This site on the ACB domain-containing protein of Florenciella sp. virus SA2 posed a mixed chemical problem. Its helices and loops set hydrophobic side chains among lysines and carboxylates, so a binder had to cover the nonpolar surface without burying charges unpaired. The binder was a nanobody of 116 residues. All structures and outcomes were computed rather than measured, so each verdict on binding is a prediction based on the modeled interface.

Target sequence (possibly one domain of the protein): MNKSNLENKFDMSCMLIKTLVRPPSDKDLLYLYGMYKQATIGNCNDVEPSKFNMKQHAKWEAWSMKKDIHKSVAMAFYIAKVDEIFVALNKR

Starting nanobody: EVKLVESGGGLVQPGGSLRLSCAASGSTSRLFILGWYRQTPGKQRDLVADITSFGRTNYGDSVKGRFTISRDNTKNTVYLQMNSLKPEDTAVYYCYGDKLLDNEYWGQGTQVTVSS

Predicted structure:
């Protein structure tokens, strides 16, 4: 099966975000993480981690809140967020 | 590379107070979690307190109500205000940092001694 144009743009956005010298904000990182997982796996089925494991809980929550977003839509949201981040960096 | 540098340790009498500071160097690096662990000889490091970049906090049971963690995001610095200190609080205190999607970092430690 050939990759769609959307899938190619998604892969490119994933590569581009890794090139940043200054990482995005934690808010943007969690958003991207959640959309990435929804786009590549689908709905989160992991058990909620302890709130005392704050890193793992934040990541689980970011993914779980994307429930029922179709994988192709999650790809589009991921792409748009990456574009937004790069636009903001260029305006600085 | 992120480097964590602790300060503020020392000797204090029971019931006294100390304020620990830890500065994260590397202006392009941002840590999701900053916090403090402590260790006595022969024991594992125990969580004292940590705090997210959003301000959510977590405390070890033995320090709850006596210690307060805070952070200054503009300075990449975390603080631990230690009040009502007890001899049992004597330990090496390690600054701890964790990036959201990457590795953890540890400071070299600062000695806190609570003794008459």
């Amino acid at each position: 099966m050939n990759k769609s144009n959307l899938e190619n743009k998604f892969d490119m956005s994933c590569m581009l975000i890794k090139t940043l010298v200054r990482p995005p904000s934690d808010k943007d990182l969690l958003y991207l993480y959640g959309m990435y997982k929804q786009a590549t796996i689908g709905n989160c089925n992991d058990v909620e981690p302890s709130k005392f494991n704050m890193k793992q809980h934040a990541k689980w929550e970011a993914w779980s809140m994307k429930k029922d977003i179709h994988k192709s839509v999650a790809m589009a949201f991921y792409i748009a967020k990456v574009d937004e981040i790069f636009v903001a960096l260029n305006k600085r | 590379e992120v480097k964590l540098v602790e300060s503020g340790g020392g000797l204090v009498q029971p019931g006294g107070s100390l304020r620990l500071s830890c500065a994260a160097s590397g202006s392009t690096s941002r840590l999701f979690i900053l916090g403090w662990y402590r260790q006595t000889p022969g024991k594992q490091r125990d969580l004292v307190a940590d705090i997210t970049s959003f301000g959510r906090t977590n405390y070890g049971d033995s320090v709850k109500g006596r210690f307060t963690i805070s952070r200054d995001n503009t300075k990449n610095t975390v603080y631990l205000q230690m009040n009502s200190l007890k001899p049992e609080d004597t330990a090496v205190y390690y600054c701890y940092g964790d990036k959201l999607l990457d590795n953890e970092y540890w400071g070299q430690g600062t000695q806190v001694t609570v003794s008459s």

Numbering runs sequentially along each chain, not by an antibody scheme. Every substitution was in the nanobody, and each mutant was built on and compared with the working design, the best one up to that point.

## N58E and L100F

The first mutant combined N58E in CDR2 with L100F in CDR3, and it ranked far lower than the start. Binder N58 had hydrogen-bonded to the backbone of target F52 and lain against target F52 and M54, while binder L100 had rested on target D26, L29 and L30. The mutant could not be placed reliably. A charge beside nonpolar residues or an oversized ring might have been responsible, but the two were not separated.

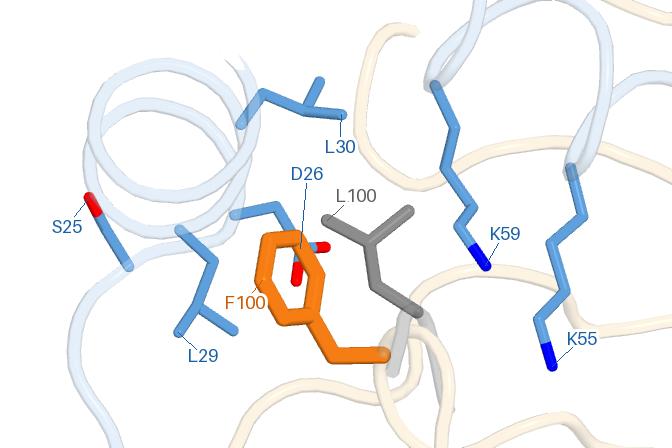
L100F laid onto the earlier pose near target D26, L29, L30 and K55, with the old side chain gray, the new one orange and target residues blue. Throughout, dashed lines are the polar contacts of just the one model drawn; a bond that most other predictions lack is treated as absent in the text.

## R56P and D102V

The predicted effect of R56P in CDR2 with D102V in CDR3 was strongly negative. Binder R56 had leaned on target M54, and the backbone of binder D102 had hydrogen-bonded to target K55. No dependable binding geometry emerged. Proline and valine both restrict the backbone, so either could have distorted its loop.

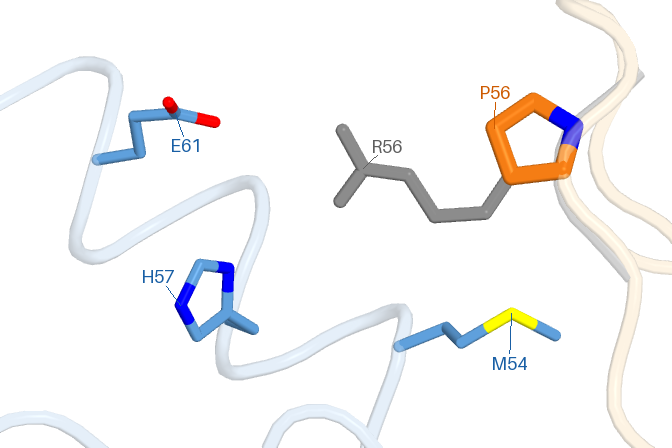
R56P laid onto the earlier pose near target M54, H57 and E61.

## S53T

S53T in CDR2 was computed to be unfavorable. Binder S53 had formed a hydrogen bond with target D26. Threonine retained the hydroxyl, yet the model could not settle on a pose, perhaps because the added methyl group crowded a tight spot.

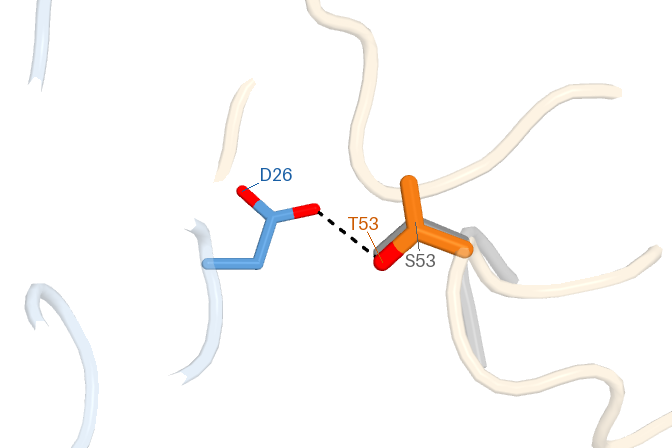
S53T beside target D26.

## D50N

With D50N in CDR2, the mutant ranked lower. Binder D50 had sat against target M54, where a neutral amide might seem the more comfortable group. The mutant's placement was too uncertain to show why it fared worse.

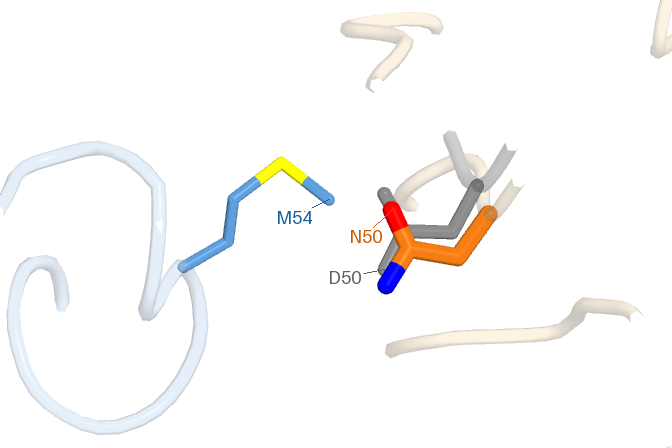
D50N beside target M54.

## D50N and K99N

Pairing D50N with K99N in CDR3 had a positive predicted effect, and this mutant became the working design. Binder N50 stayed against target M54, while binder N99 only grazed target K55, to which the backbone of K99 had hydrogen-bonded. Nearby, binder D102 traded its backbone hydrogen bond to target K55 for a salt bridge, binder L100 reached the same lysine, and binder L101 met target P23.

Since D50N alone had ranked lower, K99N made the difference in that background. Removing a positive charge near target K55 may have let CDR3 settle differently.

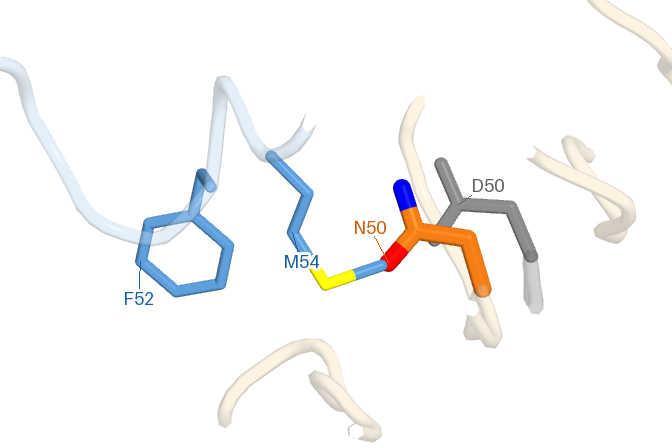
D50N near target F52 and M54.

## T52S and F54Q

The CDR2 pair T52S and F54Q ranked below the working design. Binder S52 still touched target M54, as threonine had. The ring of binder F54, however, had covered target D26, K27 and L30, whereas glutamine merely brushed target L30 and A58. Binder N58 also left target M54. Loss of the aromatic surface was a plausible cause, though neither substitution was tested alone.

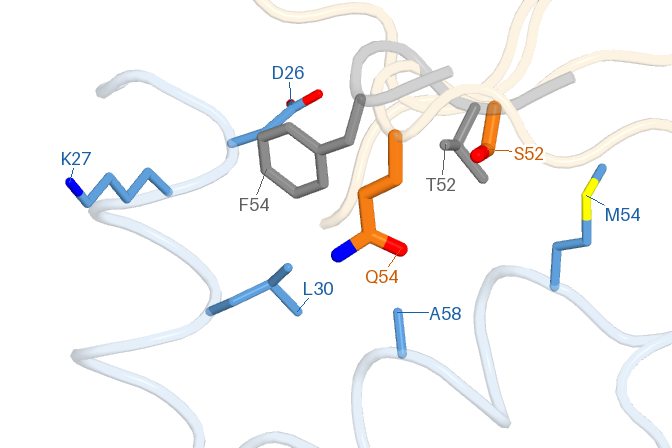
F54Q and T52S among target D26, K27, L30, M54 and A58.

## I33V

I33V in CDR1 was computed to be favorable and was carried forward. In the working design, binder I33 had touched target M54, and the smaller valine reached both target M54 and K55. Hydrogen bonds also appeared from binder R30 to the backbone of target P24 and from binder N50 to the backbone of target F52. Trimming a methyl group may have allowed the surfaces to sit closer.

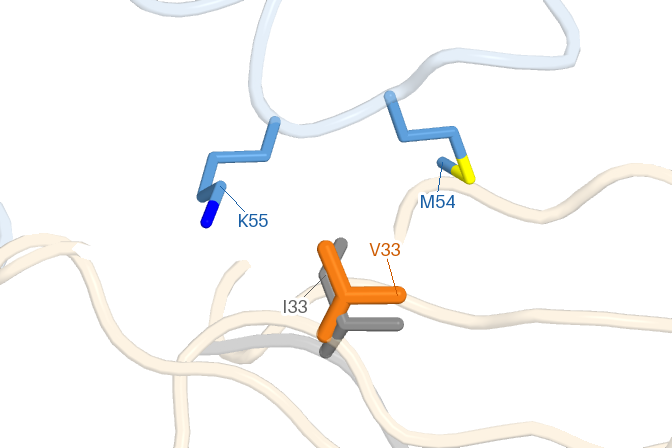
I33V beside target M54 and K55.

## T52A and D98S

For T52A in CDR2 with D98S in CDR3, the predicted effect was negative. Alanine kept the contact of binder T52 with target M54. Binder D98 had lain along target K55 and formed a salt bridge with it, but serine scarcely reached the lysine.

Binder V33 also lost target K55, binder F54 lost target D26, and binder R30 gave up its bond to target P24. New contacts, including binder S29 with target P23 and binder L101 with target L29, apparently did not compensate. The cost could not be assigned to either substitution.

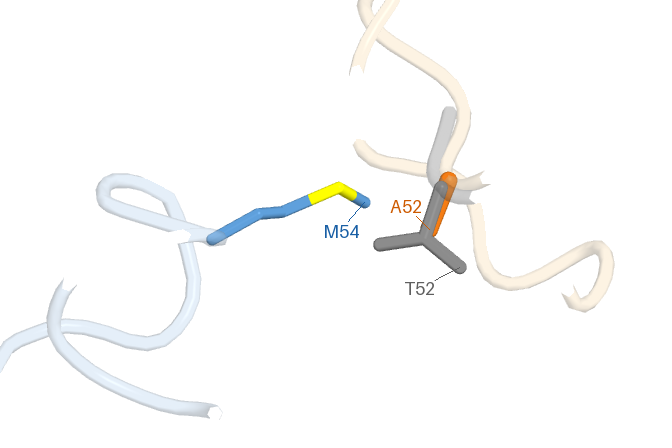
T52A beside target M54.

## D98E

D98E left the ranking essentially unchanged, so aspartate stayed. The longer glutamate still rested on target K55 but no longer formed the salt bridge, and the bond from binder R30 to target P24 disappeared. That particular salt bridge therefore seemed dispensable, at least while an acidic side chain remained against the lysine.

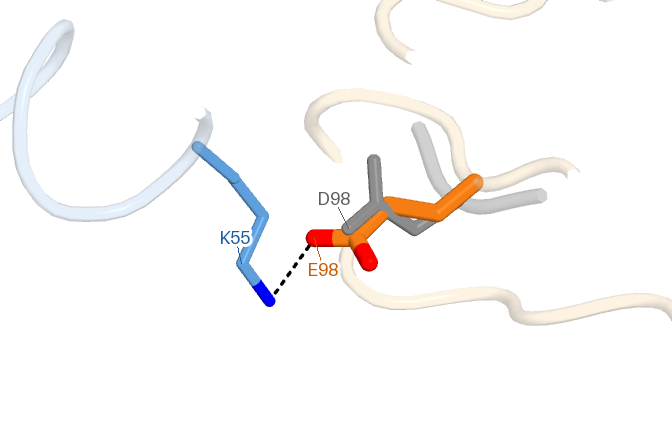
D98E beside target K55.

## N50D

Restoring aspartate with N50D was computed to be strongly unfavorable. Binder D50 still touched target M54 but lost the hydrogen bond to the backbone of target F52. Binder V33 came away from target M54 and K55, and framework residue L47 from target F52, although binder T28 picked up target R22.

An amide can donate a hydrogen bond to a backbone carbonyl, which a charged carboxylate cannot. That could explain the preference here, but it depended on context, since D50N alone had been unfavorable in the starting design.

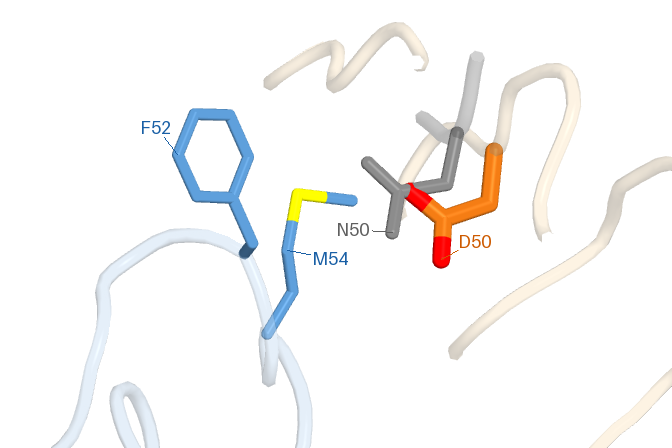
N50D near target F52 and M54.

## S27R

S27R in CDR1 had a roughly neutral predicted effect and was not kept. Neither serine nor arginine made lasting contact with the target, so the position appeared to lie outside the interface. The backbone of binder N99 gained a hydrogen bond to target K55 without evident benefit.

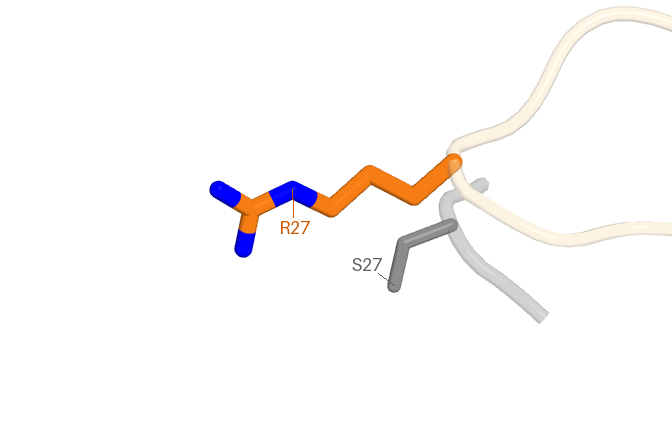
S27R, with no target residue close enough to be drawn.

## N99D and L100K

The CDR3 mutant carrying N99D and L100K ranked much lower. Binder N99 had only skimmed target K55, but binder L100 had nestled among target D26, L29, L30, K55 and K59. No trustworthy pose was found. A lysine would plausibly be unwelcome among those leucines and lysines, though the new acid at position 99 may also have contributed.

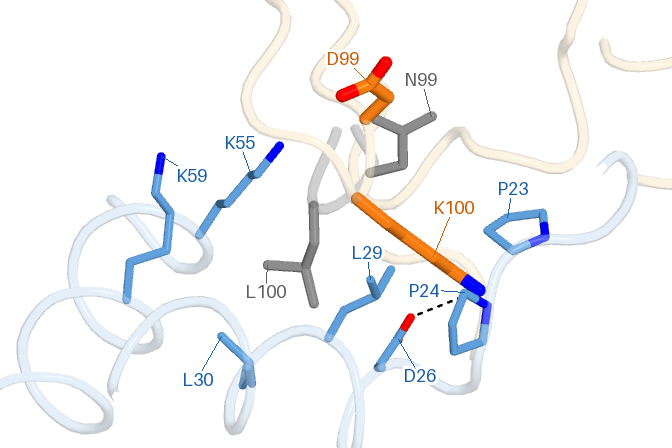
L100K and N99D near target D26, L29, L30, K55 and K59.

## V33M

The predicted effect of V33M was negative. Methionine kept valine's contact with target M54 but not with target K55. Binder F32 lost target A58, binder L47 lost target F52, and binder R30 shifted from target P24 to S25. Together with I33V, this suggested that position 33 suited a compact side chain and that longer ones disturbed the surrounding fit.

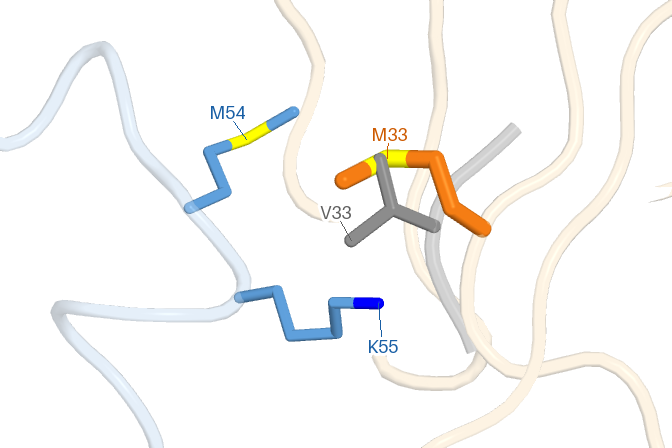
V33M beside target M54 and K55.

## N99K

Returning to lysine with N99K ranked far lower. Where binder N99 had hardly met target K55, the backbones of binder K99 and D102 now hydrogen-bonded to it, and binder L101 touched target L29. Meanwhile binder V33 lost target M54 and K55, and binder R30 lost its bond to target P24.

Lysine seemed to favor a CDR3 arrangement that came at the expense of CDR1. With both reversions ranking far lower, the working design appeared to need N50 and N99 together.

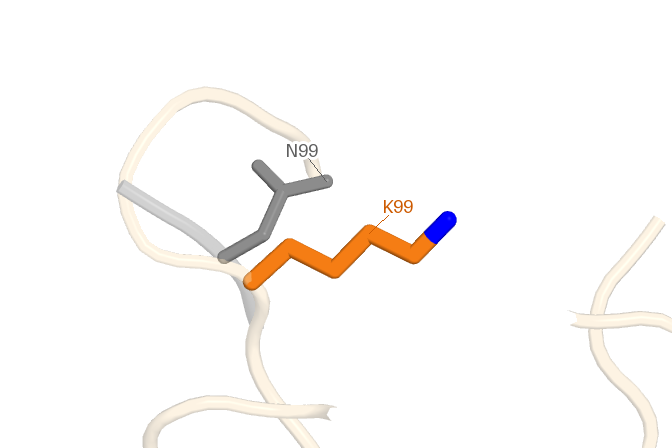
N99K, with no target residue close enough to be drawn.

## R30A

R30A in CDR1 was computed to be unfavorable. Binder R30 had hydrogen-bonded to the backbone of target P23 and P24, whereas alanine made only a glancing contact with target D26. Binder V33 also lost target M54, although the backbone of binder T28 gained a bond to target R22. Arginine's reach and hydrogen-bond donors probably helped tether CDR1 to this stretch of the target.

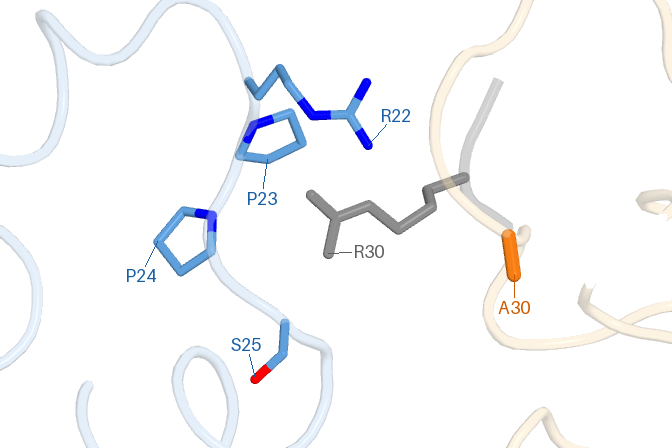
R30A near target R22, P23, P24 and S25.

## F32L and D102N

Combining F32L in CDR1 with D102N in CDR3 had a large negative predicted effect. Binder F32 had spanned target D26, L30, K55 and A58, and binder D102 had formed salt bridges with target K55 and K59. The mutant's position on the target was unresolved. It had given up both a broad ring and a complementary charge, and their shares of the loss remained unknown.

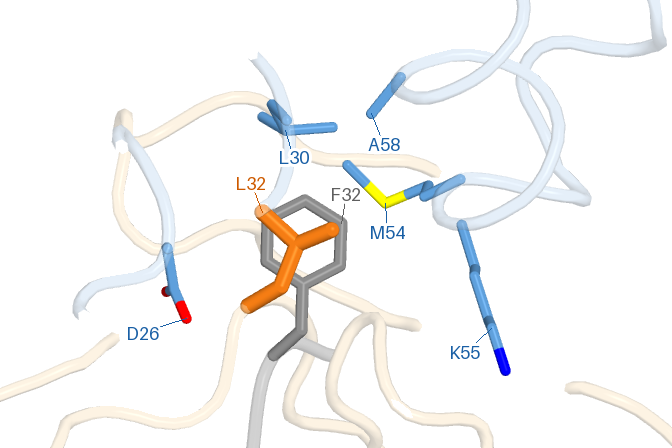
F32L among target D26, L30, M54, K55 and A58.

## S53R

S53R ranked well below the working design, by a large margin. Arginine replaced serine's hydrogen bond to target D26 with a salt bridge, so the contacts alone did not explain the drop. Threonine had also been unfavorable here, which hinted that small size mattered more than charge pairing.

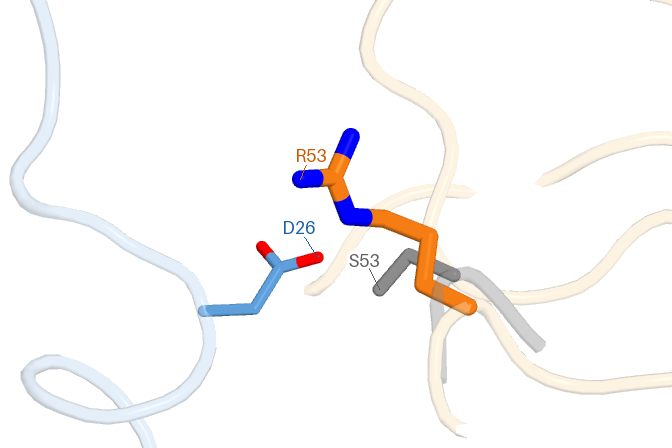
S53R beside target D26.

## T52N

T52N in CDR2 ranked higher and entered the working design. Asparagine lay against target M54 just as threonine had. Elsewhere, the backbone of binder L100 gained a hydrogen bond to target K59, and binder N58 moved off target M54. The local contacts offered no clear reason for the gain, which may have come from a small shift in how the nanobody sat.

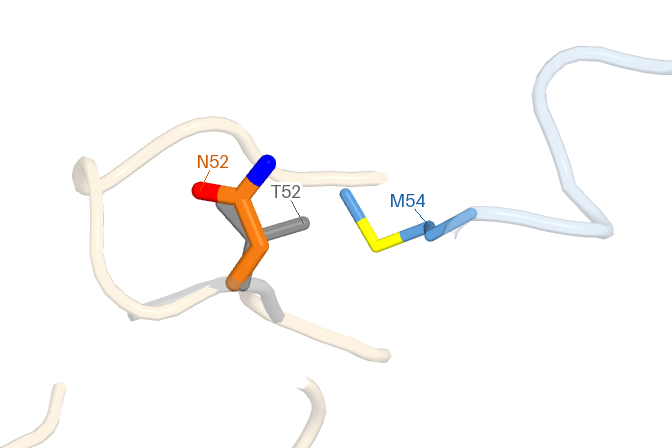
T52N beside target M54.

## L101Y

L101Y in CDR3 was computed to make little difference, and leucine was retained. Tyrosine kept the contact with target P23 and added target L29. Binder D102 lost its salt bridges with target K55 and K59, and binder L100 its bond to target K59, while the backbones of binder N99 and D102 bonded to target K55. These gains and losses apparently balanced.

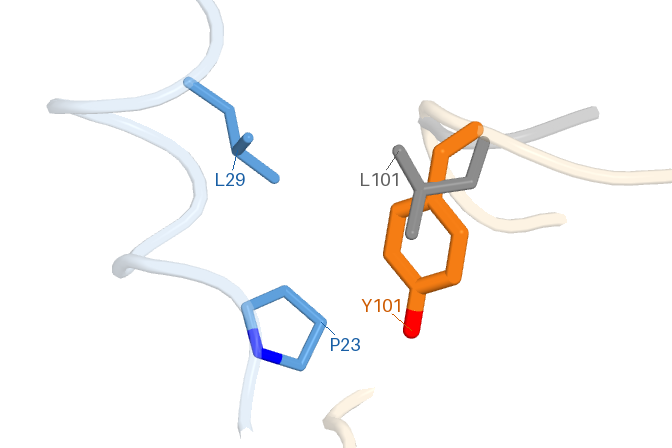
L101Y near target P23 and L29.

## The resulting design

The best design overall carried I33V, D50N, T52N and K99N. It ranked far higher than the start, and its predicted interface was moderately confident.

Final nanobody: EVKLVESGGGLVQPGGSLRLSCAASGSTSRLFVLGWYRQTPGKQRDLVANINSFGRTNYGDSVKGRFTISRDNTKNTVYLQMNSLKPEDTAVYYCYGDNLLDNEYWGQGTQVTVSS

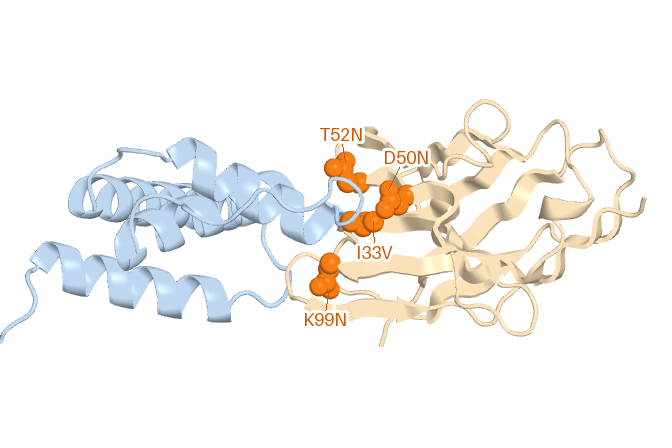
The whole final complex, with the target pale blue, the nanobody pale orange and the side chains that differ from the start as orange spheres.

## What the target favored

Around target F52 and M54, the predictions favored compact, neutral side chains: valine at binder position 33 and asparagine at 50 and 52. N50 bonded to the target backbone and was favored only in company with N99. Binder L47 and N58 lay against target F52, with N58 also bonding to the backbone of target K51, and binder R56 paired with target E61.

Around target D26 and the neighboring leucines, the favored designs kept hydrophobic cover from binder F32, F54 and L100, although these were changed only in pairs. A small serine at binder position 53 suited target D26. Arginine was preferred to alanine at binder position 30, even though it was not among the final modeled contacts.

Target K55 and K59 were met by the acidic binder residues D98 and D102, but individual salt bridges could be lost with little predicted cost. Binder positions 27, 98 and 101 tolerated arginine, glutamate and tyrosine, respectively. The predictions argued against larger residues at binder positions 33 and 53 and, once the asparagine pair was in place, against aspartate at 50 or lysine at 99.